# Side-chain replacements in a minibinder against human mRNA turnover protein 4 homolog

The target is human mRNA turnover protein 4 homolog, a ribosome assembly factor. Its site combines a hydrophobic patch on helices with several lysines and arginines.

Target sequence: MPKSKRDKKVSLTKTAKKGLELKQNLIEELRKCVDTYKYLFIFSVANMRNSKLKDIRNAWKHSRMFFGKNKVMMVALGRSPSDEYKDNLHQVSKRLRGEVGLLFTNRTKEEVNEWFTKYTEMDYARAGNKAAFTVSLDPGPLEQFPHSMEPQLRQLGLPTALKRGVVTLLSDYEVCKEGDVLTPEQARVLKLFGYEMAEFKVTIKYMWDSQSGRFQQMGDDLPESASESTEESDSEDDD

Starting binder, with 65 residues and three helices: GEEEEERLREMLRKILLMMILMLDDEDDPYIDYVFENMDRMSTRELIEAIERLAEMLEEMARRRQ

Computed backbone of the complex, before any changes:
Amino acid sequence: MPKSKRDKKVSLTKTAKKGLELKQNLIEELRKCVDTYKYLFIFSVANMRNSKLKDIRNAWKHSRMFFGKNKVMMVALGRSPSDEYKDNLHQVSKRLRGEVGLLFTNRTKEEVNEWFTKYTEMDYARAGNKAAFTVSLDPGPLEQFPHSMEPQLRQLGLPTALKRGVVTLLSDYEVCKEGDVLTPEQARVLKLFGYEMAEFKVTIKYMWDSQSGRFQQMGDDLPESASESTEESDSEDDD
Amino acid sequence: GEEEEERLREMLRKILLMMILMLDDEDDPYIDYVFENMDRMSTRELIEAIERLAEMLEEMARRRQ
């Protein structure tokens, strides 16, 4: 609180200084990738899961993927024509909004698009997701659970009891209805019973070519390019 | 002149970007506002933003002591 001492004691804390160094290192790594790889792709992720992204990184060992830290990535590439690291990289920065990342690779546009178009993985929904379908449980023994889990199941709202040492569901129980916004309890029940409702999907949105500096939206191979220009006009980077 | 003032604004934007990077883990909508609008800010607005972000950095430092 004493502002008179701020320049010497509070301009940078040890934690803030270390955090800045890590982000500066990331900036340097991003610029090295710009200098090293032929192509930069912008991808978006639906239902992001770090384990799934790690699996993709393993499948693409000779490429580099960056996800998260959108502001750091924008600073690395440059936010305007006057501060961009290479020609048209500010166009990439303008698209770094939401759940997006960067893929640096020497693989061709066609190879990248084909691979990611086919790649999808189901996973468990989280609290706040909408239920993709209705799940109801029939009464009866729940042999998949050890008897020690019966109290946890009751705490989650299931009408269970132990019958002869076996966890048993006493009545019909609706876990969720299609379209419901899932509570933490509902999401946990769905996971315990193995119901996957969230599709992890990576969509390649834009491409930047390091040799020419050309920036383009994926899908410009056909007349749909008119749709692209309309969407770019509506982007919030105008504001 | 105008070139000198534009060079000053460019320097101030670089300072702001460094401060924003230091505050990246903070969840304050003013930080997002500055980041998205700094290219349209006047010299006075840039200085005011720097002062306000400096206060946020001081507050962050006090919380972590």

All structures and binding effects described here are computed rather than measured. Target residues are marked as such, and all others belong to the binder.

Initially, binder helix 1 lies against target Leu20, Val72 and Val75, while helix 2 presents Phe35 and acidic side chains to target Lys71, Arg79 and Arg97. Each design is built on and compared with the best so far, called the reference, and its replacements carry forward only if it becomes the reference.

## Design 1: Glu31, Asp58 and Asn62

This design has glutamate in place of Ile31, aspartate in place of Glu58 and asparagine in place of Arg62. Only Ile31 reaches the target, grazing its Lys71. The variant is predicted to preserve affinity, and the reference stands. Glu31 forms a salt bridge with target Lys71 while Asp24 loses one with target Lys69, so the effects may cancel.

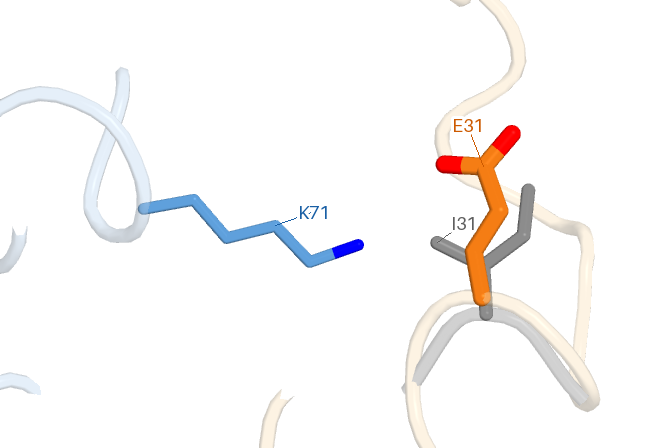
Glutamate in place of Ile31 near target Lys71, with the old side chain gray, the new one orange and target residues blue. Dashes in these pictures mark polar contacts in a single prediction; the text counts only contacts that most of the models share.

## Design 2: Ile17 and Glu18

Helix 1 takes isoleucine in place of Leu17, which touches target Arg79, and glutamate in place of Met18, which touches target Leu20. The pair favors modelled binding and gives the new reference. Ile17 rests on target Val75, taking over from Leu21, while Glu18 skims target Leu20 and Gln24. Valine plausibly suits a hydrophobic partner better than arginine does, though neither replacement is tested alone.

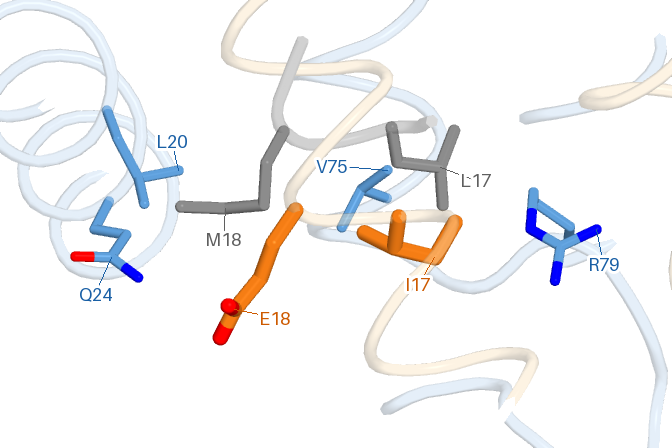
Isoleucine in place of Leu17 and glutamate in place of Met18, with target Leu20, Gln24, Val75 and Arg79.

## Design 3: Leu7 and Met17

Leucine stands in place of Arg7, which has no stable target contact, and methionine in place of Ile17, which meets target Val75. Predicted affinity sinks below that of the reference. Met17 keeps that contact, but Ile20 leaves target Lys71 and Leu21 leaves target Val72. The longer side chain may unsettle its neighbors.

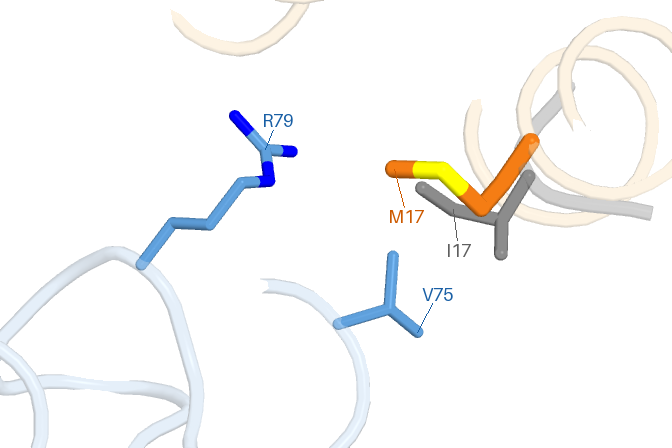
Methionine in place of Ile17, with target Val75 and Arg79.

## Design 4: Ser1, Leu17 and Met18

The binder has serine in place of Gly1, leucine in place of Ile17 and methionine in place of Glu18. Gly1 has no target partner, Ile17 meets target Val75, and Glu18 grazes target Leu20 and Gln24. The variant is computed to be affinity-lowering. Met18 regains target Leu20, but Leu17 only brushes target Val75 and Arg79, and Phe35 loses its backbone hydrogen bond to the latter. This near reversal of design 2 supports the Ile17 and Glu18 pairing.

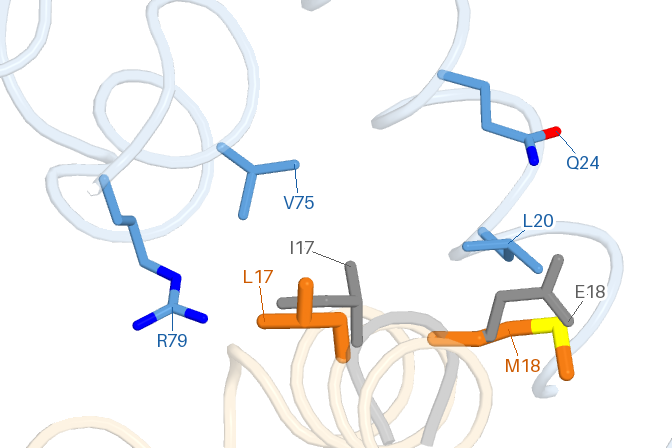
Leucine in place of Ile17 and methionine in place of Glu18, with target Leu20, Gln24, Val75 and Arg79.

## Design 5: Leu17, Pro18 and Glu40

Leucine in place of Ile17 and proline in place of Glu18 alter the same contacts, alongside glutamate in place of the noncontacting Arg40. Together they disfavor modelled binding. Leu17 touches target Val75 and Pro18 touches target Leu20, while Asp24 switches from target Lys23 to target Lys71. Proline lacks a backbone amide hydrogen and may distort helix 1.

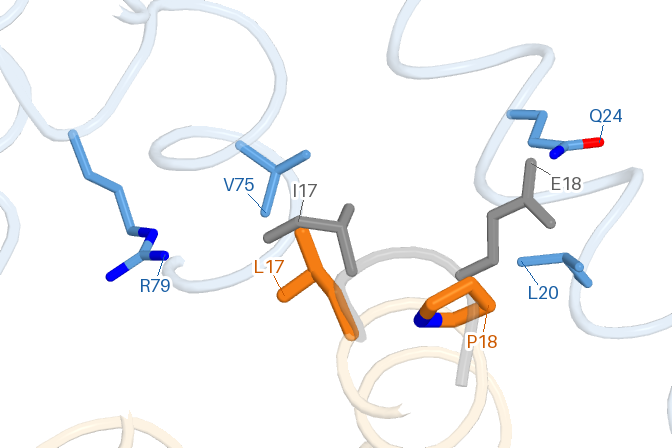
Leucine in place of Ile17 and proline in place of Glu18, with target Leu20, Gln24, Val75 and Arg79.

## Design 6: Val35 and Ile49

This design puts valine in place of Phe35 and isoleucine in place of Ala49. Phe35 lies against target Lys71, Met74, Val75 and Arg79, whereas Ala49 has no target partner. Predicted affinity falls far below that of the reference. No reliable binding arrangement emerges, possibly because valine cannot cover the surface that the aromatic ring spans.

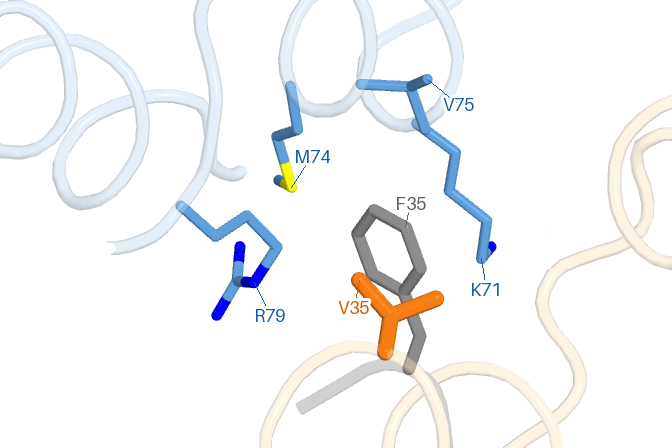
Valine in place of Phe35, with target Lys71, Met74, Val75 and Arg79.

## Design 7: Val20, Gly27 and Val31

The replacements are valine in place of Ile20, glycine in place of loop residue Asp27 and valine in place of Ile31. Ile20 rests on target Lys71, Ile31 grazes it, and Asp27 makes no lasting contact. The variant is predicted to be affinity-enhancing and becomes the reference. Val20 keeps its contact and Val31 has none, while Asp24 gains a salt bridge to target Lys71 and Asp25 one to target Lys23. Smaller side chains or a more flexible loop may let these charges pair.

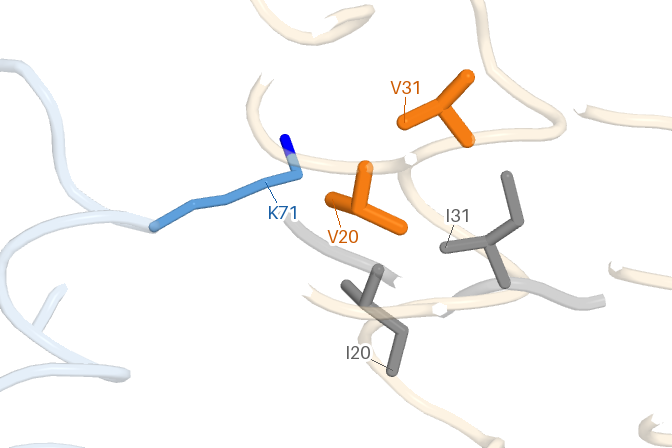
Valines in place of Ile20 and Ile31, with target Lys71.

## Design 8: Trp33 and Leu34

Helix 2 takes tryptophan in place of Tyr33 and leucine in place of Val34, neither in steady contact with the target. The pair favors modelled binding and enters the reference. The new residues also stay off the target, although Arg64 now reaches target Thr15. Better packing within the binder is possible, but the contacts offer no direct explanation.

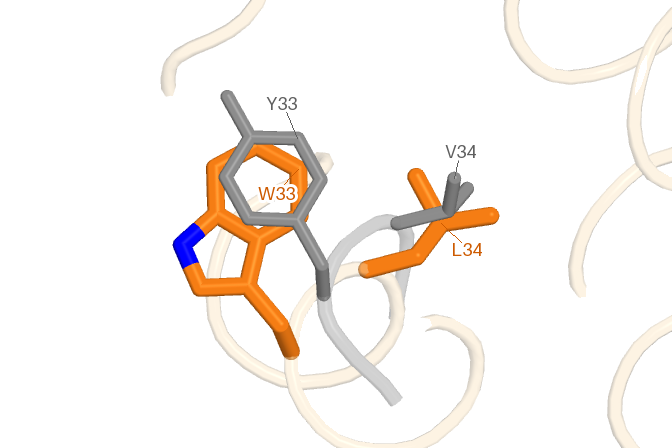
Tryptophan in place of Tyr33 and leucine in place of Val34, with no target residue close enough to draw.

## Design 9: Trp18, Trp20 and Phe57

Tryptophans stand in place of Glu18 and Val20, and phenylalanine in place of Leu57. The old residues touch target Leu20, Lys71 and Leu12, respectively. Expected affinity sinks far below that of the reference. Trp20 spreads over target Lys23, Lys71, Val72 and Val75, but the binder shifts, Trp18 and Phe57 find no partner, and Leu21 loses target Lys23 and Val72. Bulk at position 20 may displace Leu21.

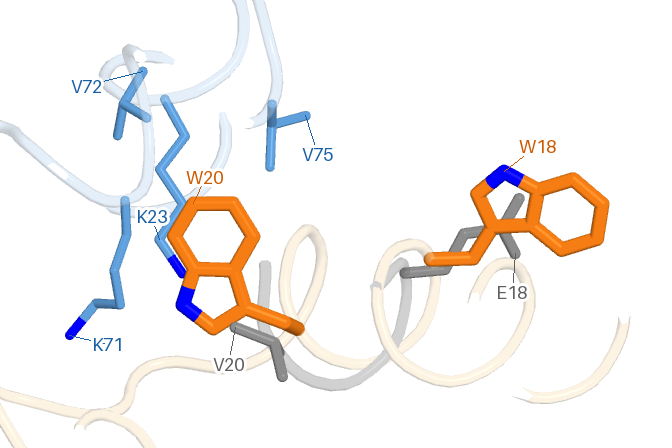
Tryptophans in place of Val20 and Glu18, with target Lys23, Lys71, Val72 and Val75 and the old binder overlaid on the new pose.

## Design 10: Val14, Tyr21 and Val35

This design has valine in place of the noncontacting Lys14, tyrosine in place of Leu21 and valine in place of Phe35. Leu21 touches target Leu20, Lys71 and Val72, beside the patch under Phe35. The variant is computed to lower affinity sharply. It cannot be placed on the target with confidence. Losing Phe35 may suffice, as design 6 suggests, so the effect of tyrosine is unresolved.

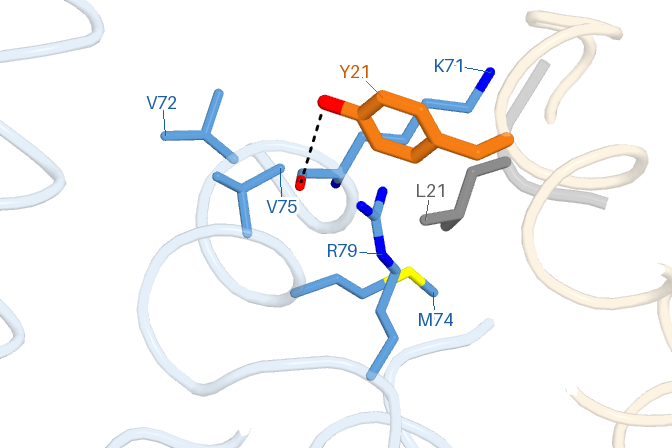
Tyrosine in place of Leu21, with target Lys71, Val72, Met74, Val75 and Arg79 and the old binder overlaid on the new pose.

## Design 11: Arg39, Tyr57 and Met58

The binder takes arginine in place of Asp39, tyrosine in place of Leu57 and methionine in place of Glu58. Asp39 pairs with target Arg79, Leu57 touches target Leu12, and Glu58 has no partner. These replacements strongly disfavor modelled binding. Tyr57 meets target Leu12 and Ala16, Met58 grazes target Leu12, and Arg39 pairs with target Glu231. Target Arg79 loses both its salt bridge and its contact with Met38, suggesting that the charge reversal is costly.

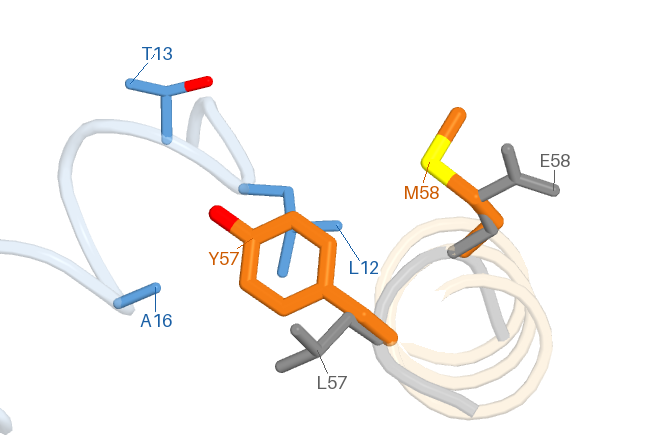
Tyrosine in place of Leu57 and methionine in place of Glu58, with target Leu12, Thr13 and Ala16 and the old binder overlaid on the new pose.

## Design 12: Trp31 and Ile57

Tryptophan stands in place of the noncontacting Val31, and isoleucine in place of Leu57, which touches target Leu12. Predicted affinity drops far below that of the reference. Ile57 loses that contact, and Trp31 settles on target Lys71 as Val20 and Asp24 leave it. The large ring may crowd out the lysine's other partners.

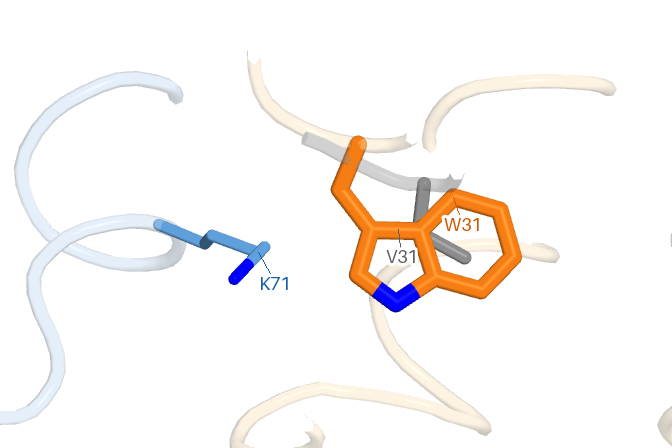
Tryptophan in place of Val31, with target Lys71 and the old binder overlaid on the new pose.

## Design 13: Val18, Val35 and Glu40

Valines stand in place of Glu18 and Phe35, with glutamate in place of the noncontacting Arg40. Glu18 touches target Leu20, and Phe35 covers the patch around target Met74. The variant is predicted to be strongly affinity-lowering. As with the earlier Val35 designs, no dependable complex forms, which implicates loss of the ring without isolating it.

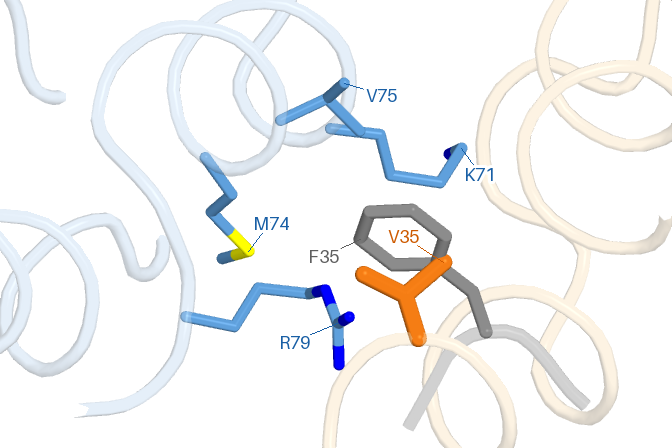
Valine in place of Phe35, with target Lys71, Met74, Val75 and Arg79.

## Design 14: Tyr32 and Asn36

Helix 2 has tyrosine in place of Asp32 and asparagine in place of Glu36. The old acids form salt bridges with target Lys71 and Arg97, respectively. The pair strongly disfavors modelled binding. The binder sits differently, with Tyr32 on target Met48 and Leu53, and Asn36 hydrogen-bonded to target Arg64 and Phe66. The acids probably help hold it at the original, basic site.

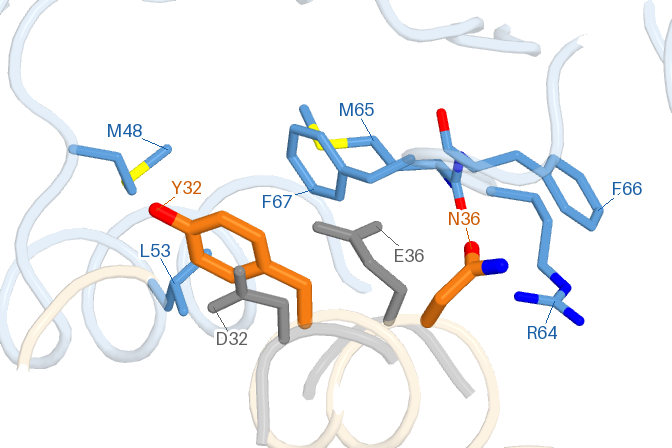
Asparagine in place of Glu36 and tyrosine in place of Asp32, with target Met48, Leu53, Arg64 and Phe66 and the old binder overlaid on the new pose.

## Design 15: Val34, Glu40 and Arg60

This design has valine in place of Leu34, glutamate in place of Arg40 and arginine in place of Met60. Only Met60 reaches the target, brushing its Ala16. Expected affinity falls below that of the reference. No new residue holds a target contact, yet salt bridges vanish between Asp25 and target Lys23 and between Glu36 and target Arg97. The effect appears indirect, and its source is unclear.

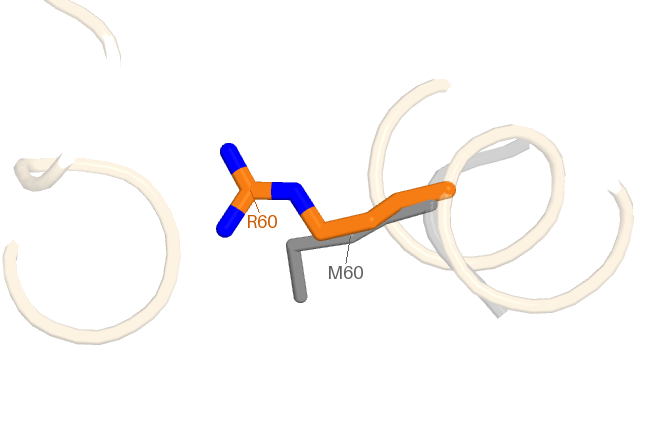
Arginine in place of Met60, with the old binder overlaid on the new pose and no target residue close enough to draw.

## Design 16: Gln25 and Gln31

Glutamines stand in place of Asp25, which pairs with target Lys23 and Lys69, and the noncontacting Val31. The variant is computed to be affinity-lowering. Both glutamines merely graze target Lys71, the binder shifts, and Asp24 trades target Lys71 for target Lys23. A neutral amide probably substitutes poorly for an acid between two lysines.

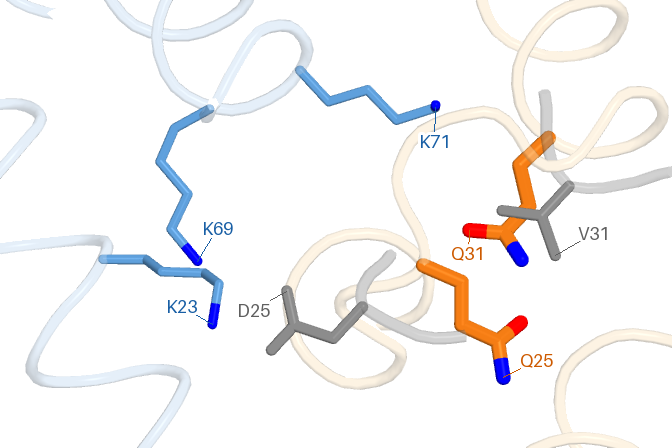
Glutamines in place of Asp25 and Val31, with target Lys23, Lys69 and Lys71.

## Design 17: Gln38 and Gln61

The binder has glutamines in place of Met38, which lies against target Arg79, and Ala61, which skims target Ser11. The pair strongly disfavors modelled binding. Gln61 reaches target Leu12, but Gln38 scarcely meets target Arg79, and Asp39 loses its salt bridge there. Methionine may support the arginine's aliphatic stem and position it for pairing.

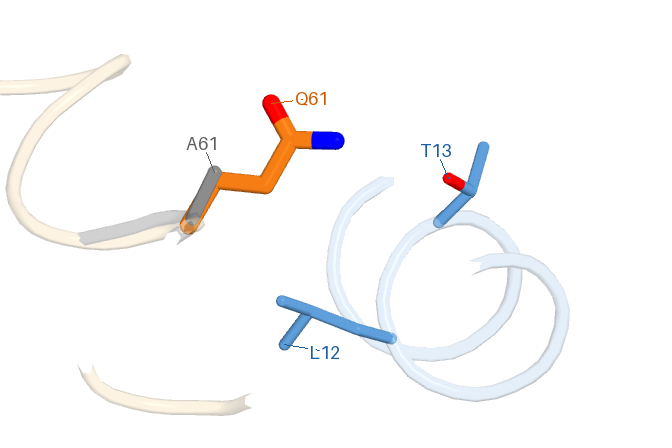
Glutamine in place of Ala61, with target Leu12 and Thr13 and the old binder overlaid on the new pose.

## The final design and the target's preferences

Design 8 is the best overall, combining Ile17, Glu18, Val20, Gly27, Val31, Trp33 and Leu34. Its predicted binding is far better than that of the starting binder, with moderate confidence in the interface.

Final sequence: GEEEEERLREMLRKILIEMVLMLDDEGDPYVDWLFENMDRMSTRELIEAIERLAEMLEEMARRRQ

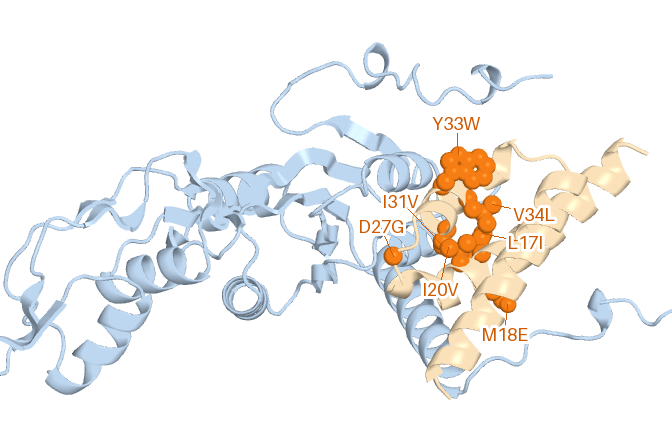
The final complex, with the target pale blue, the binder pale orange and side chains that differ from the start as orange spheres.

The predictions favor a hydrophobic center bordered by acids, although each preference is inferred from combined replacements. At the center, aromatic Phe35 covers target Lys71, Met74, Val75 and Arg79, while aliphatic Ile17, Val20 and Leu21 meet target Val75, Lys71 and Val72. Nonpolar Met22, Met38 and Leu57 extend the contact to target Leu20, Arg79 and Leu12, respectively. Around them, Asp24 and Asp32 pair with target Lys71, Asp25 with target Lys23 and Lys69, Glu36 with target Arg97, and Asp39 with target Arg79.

The predictions also favor keeping Glu18 with Ile17, and Trp33 with Leu34. They argue against shrinking Phe35, neutralizing or reversing the bordering acids, placing tryptophan at 20 or 31, introducing proline into helix 1 and making position 38 polar.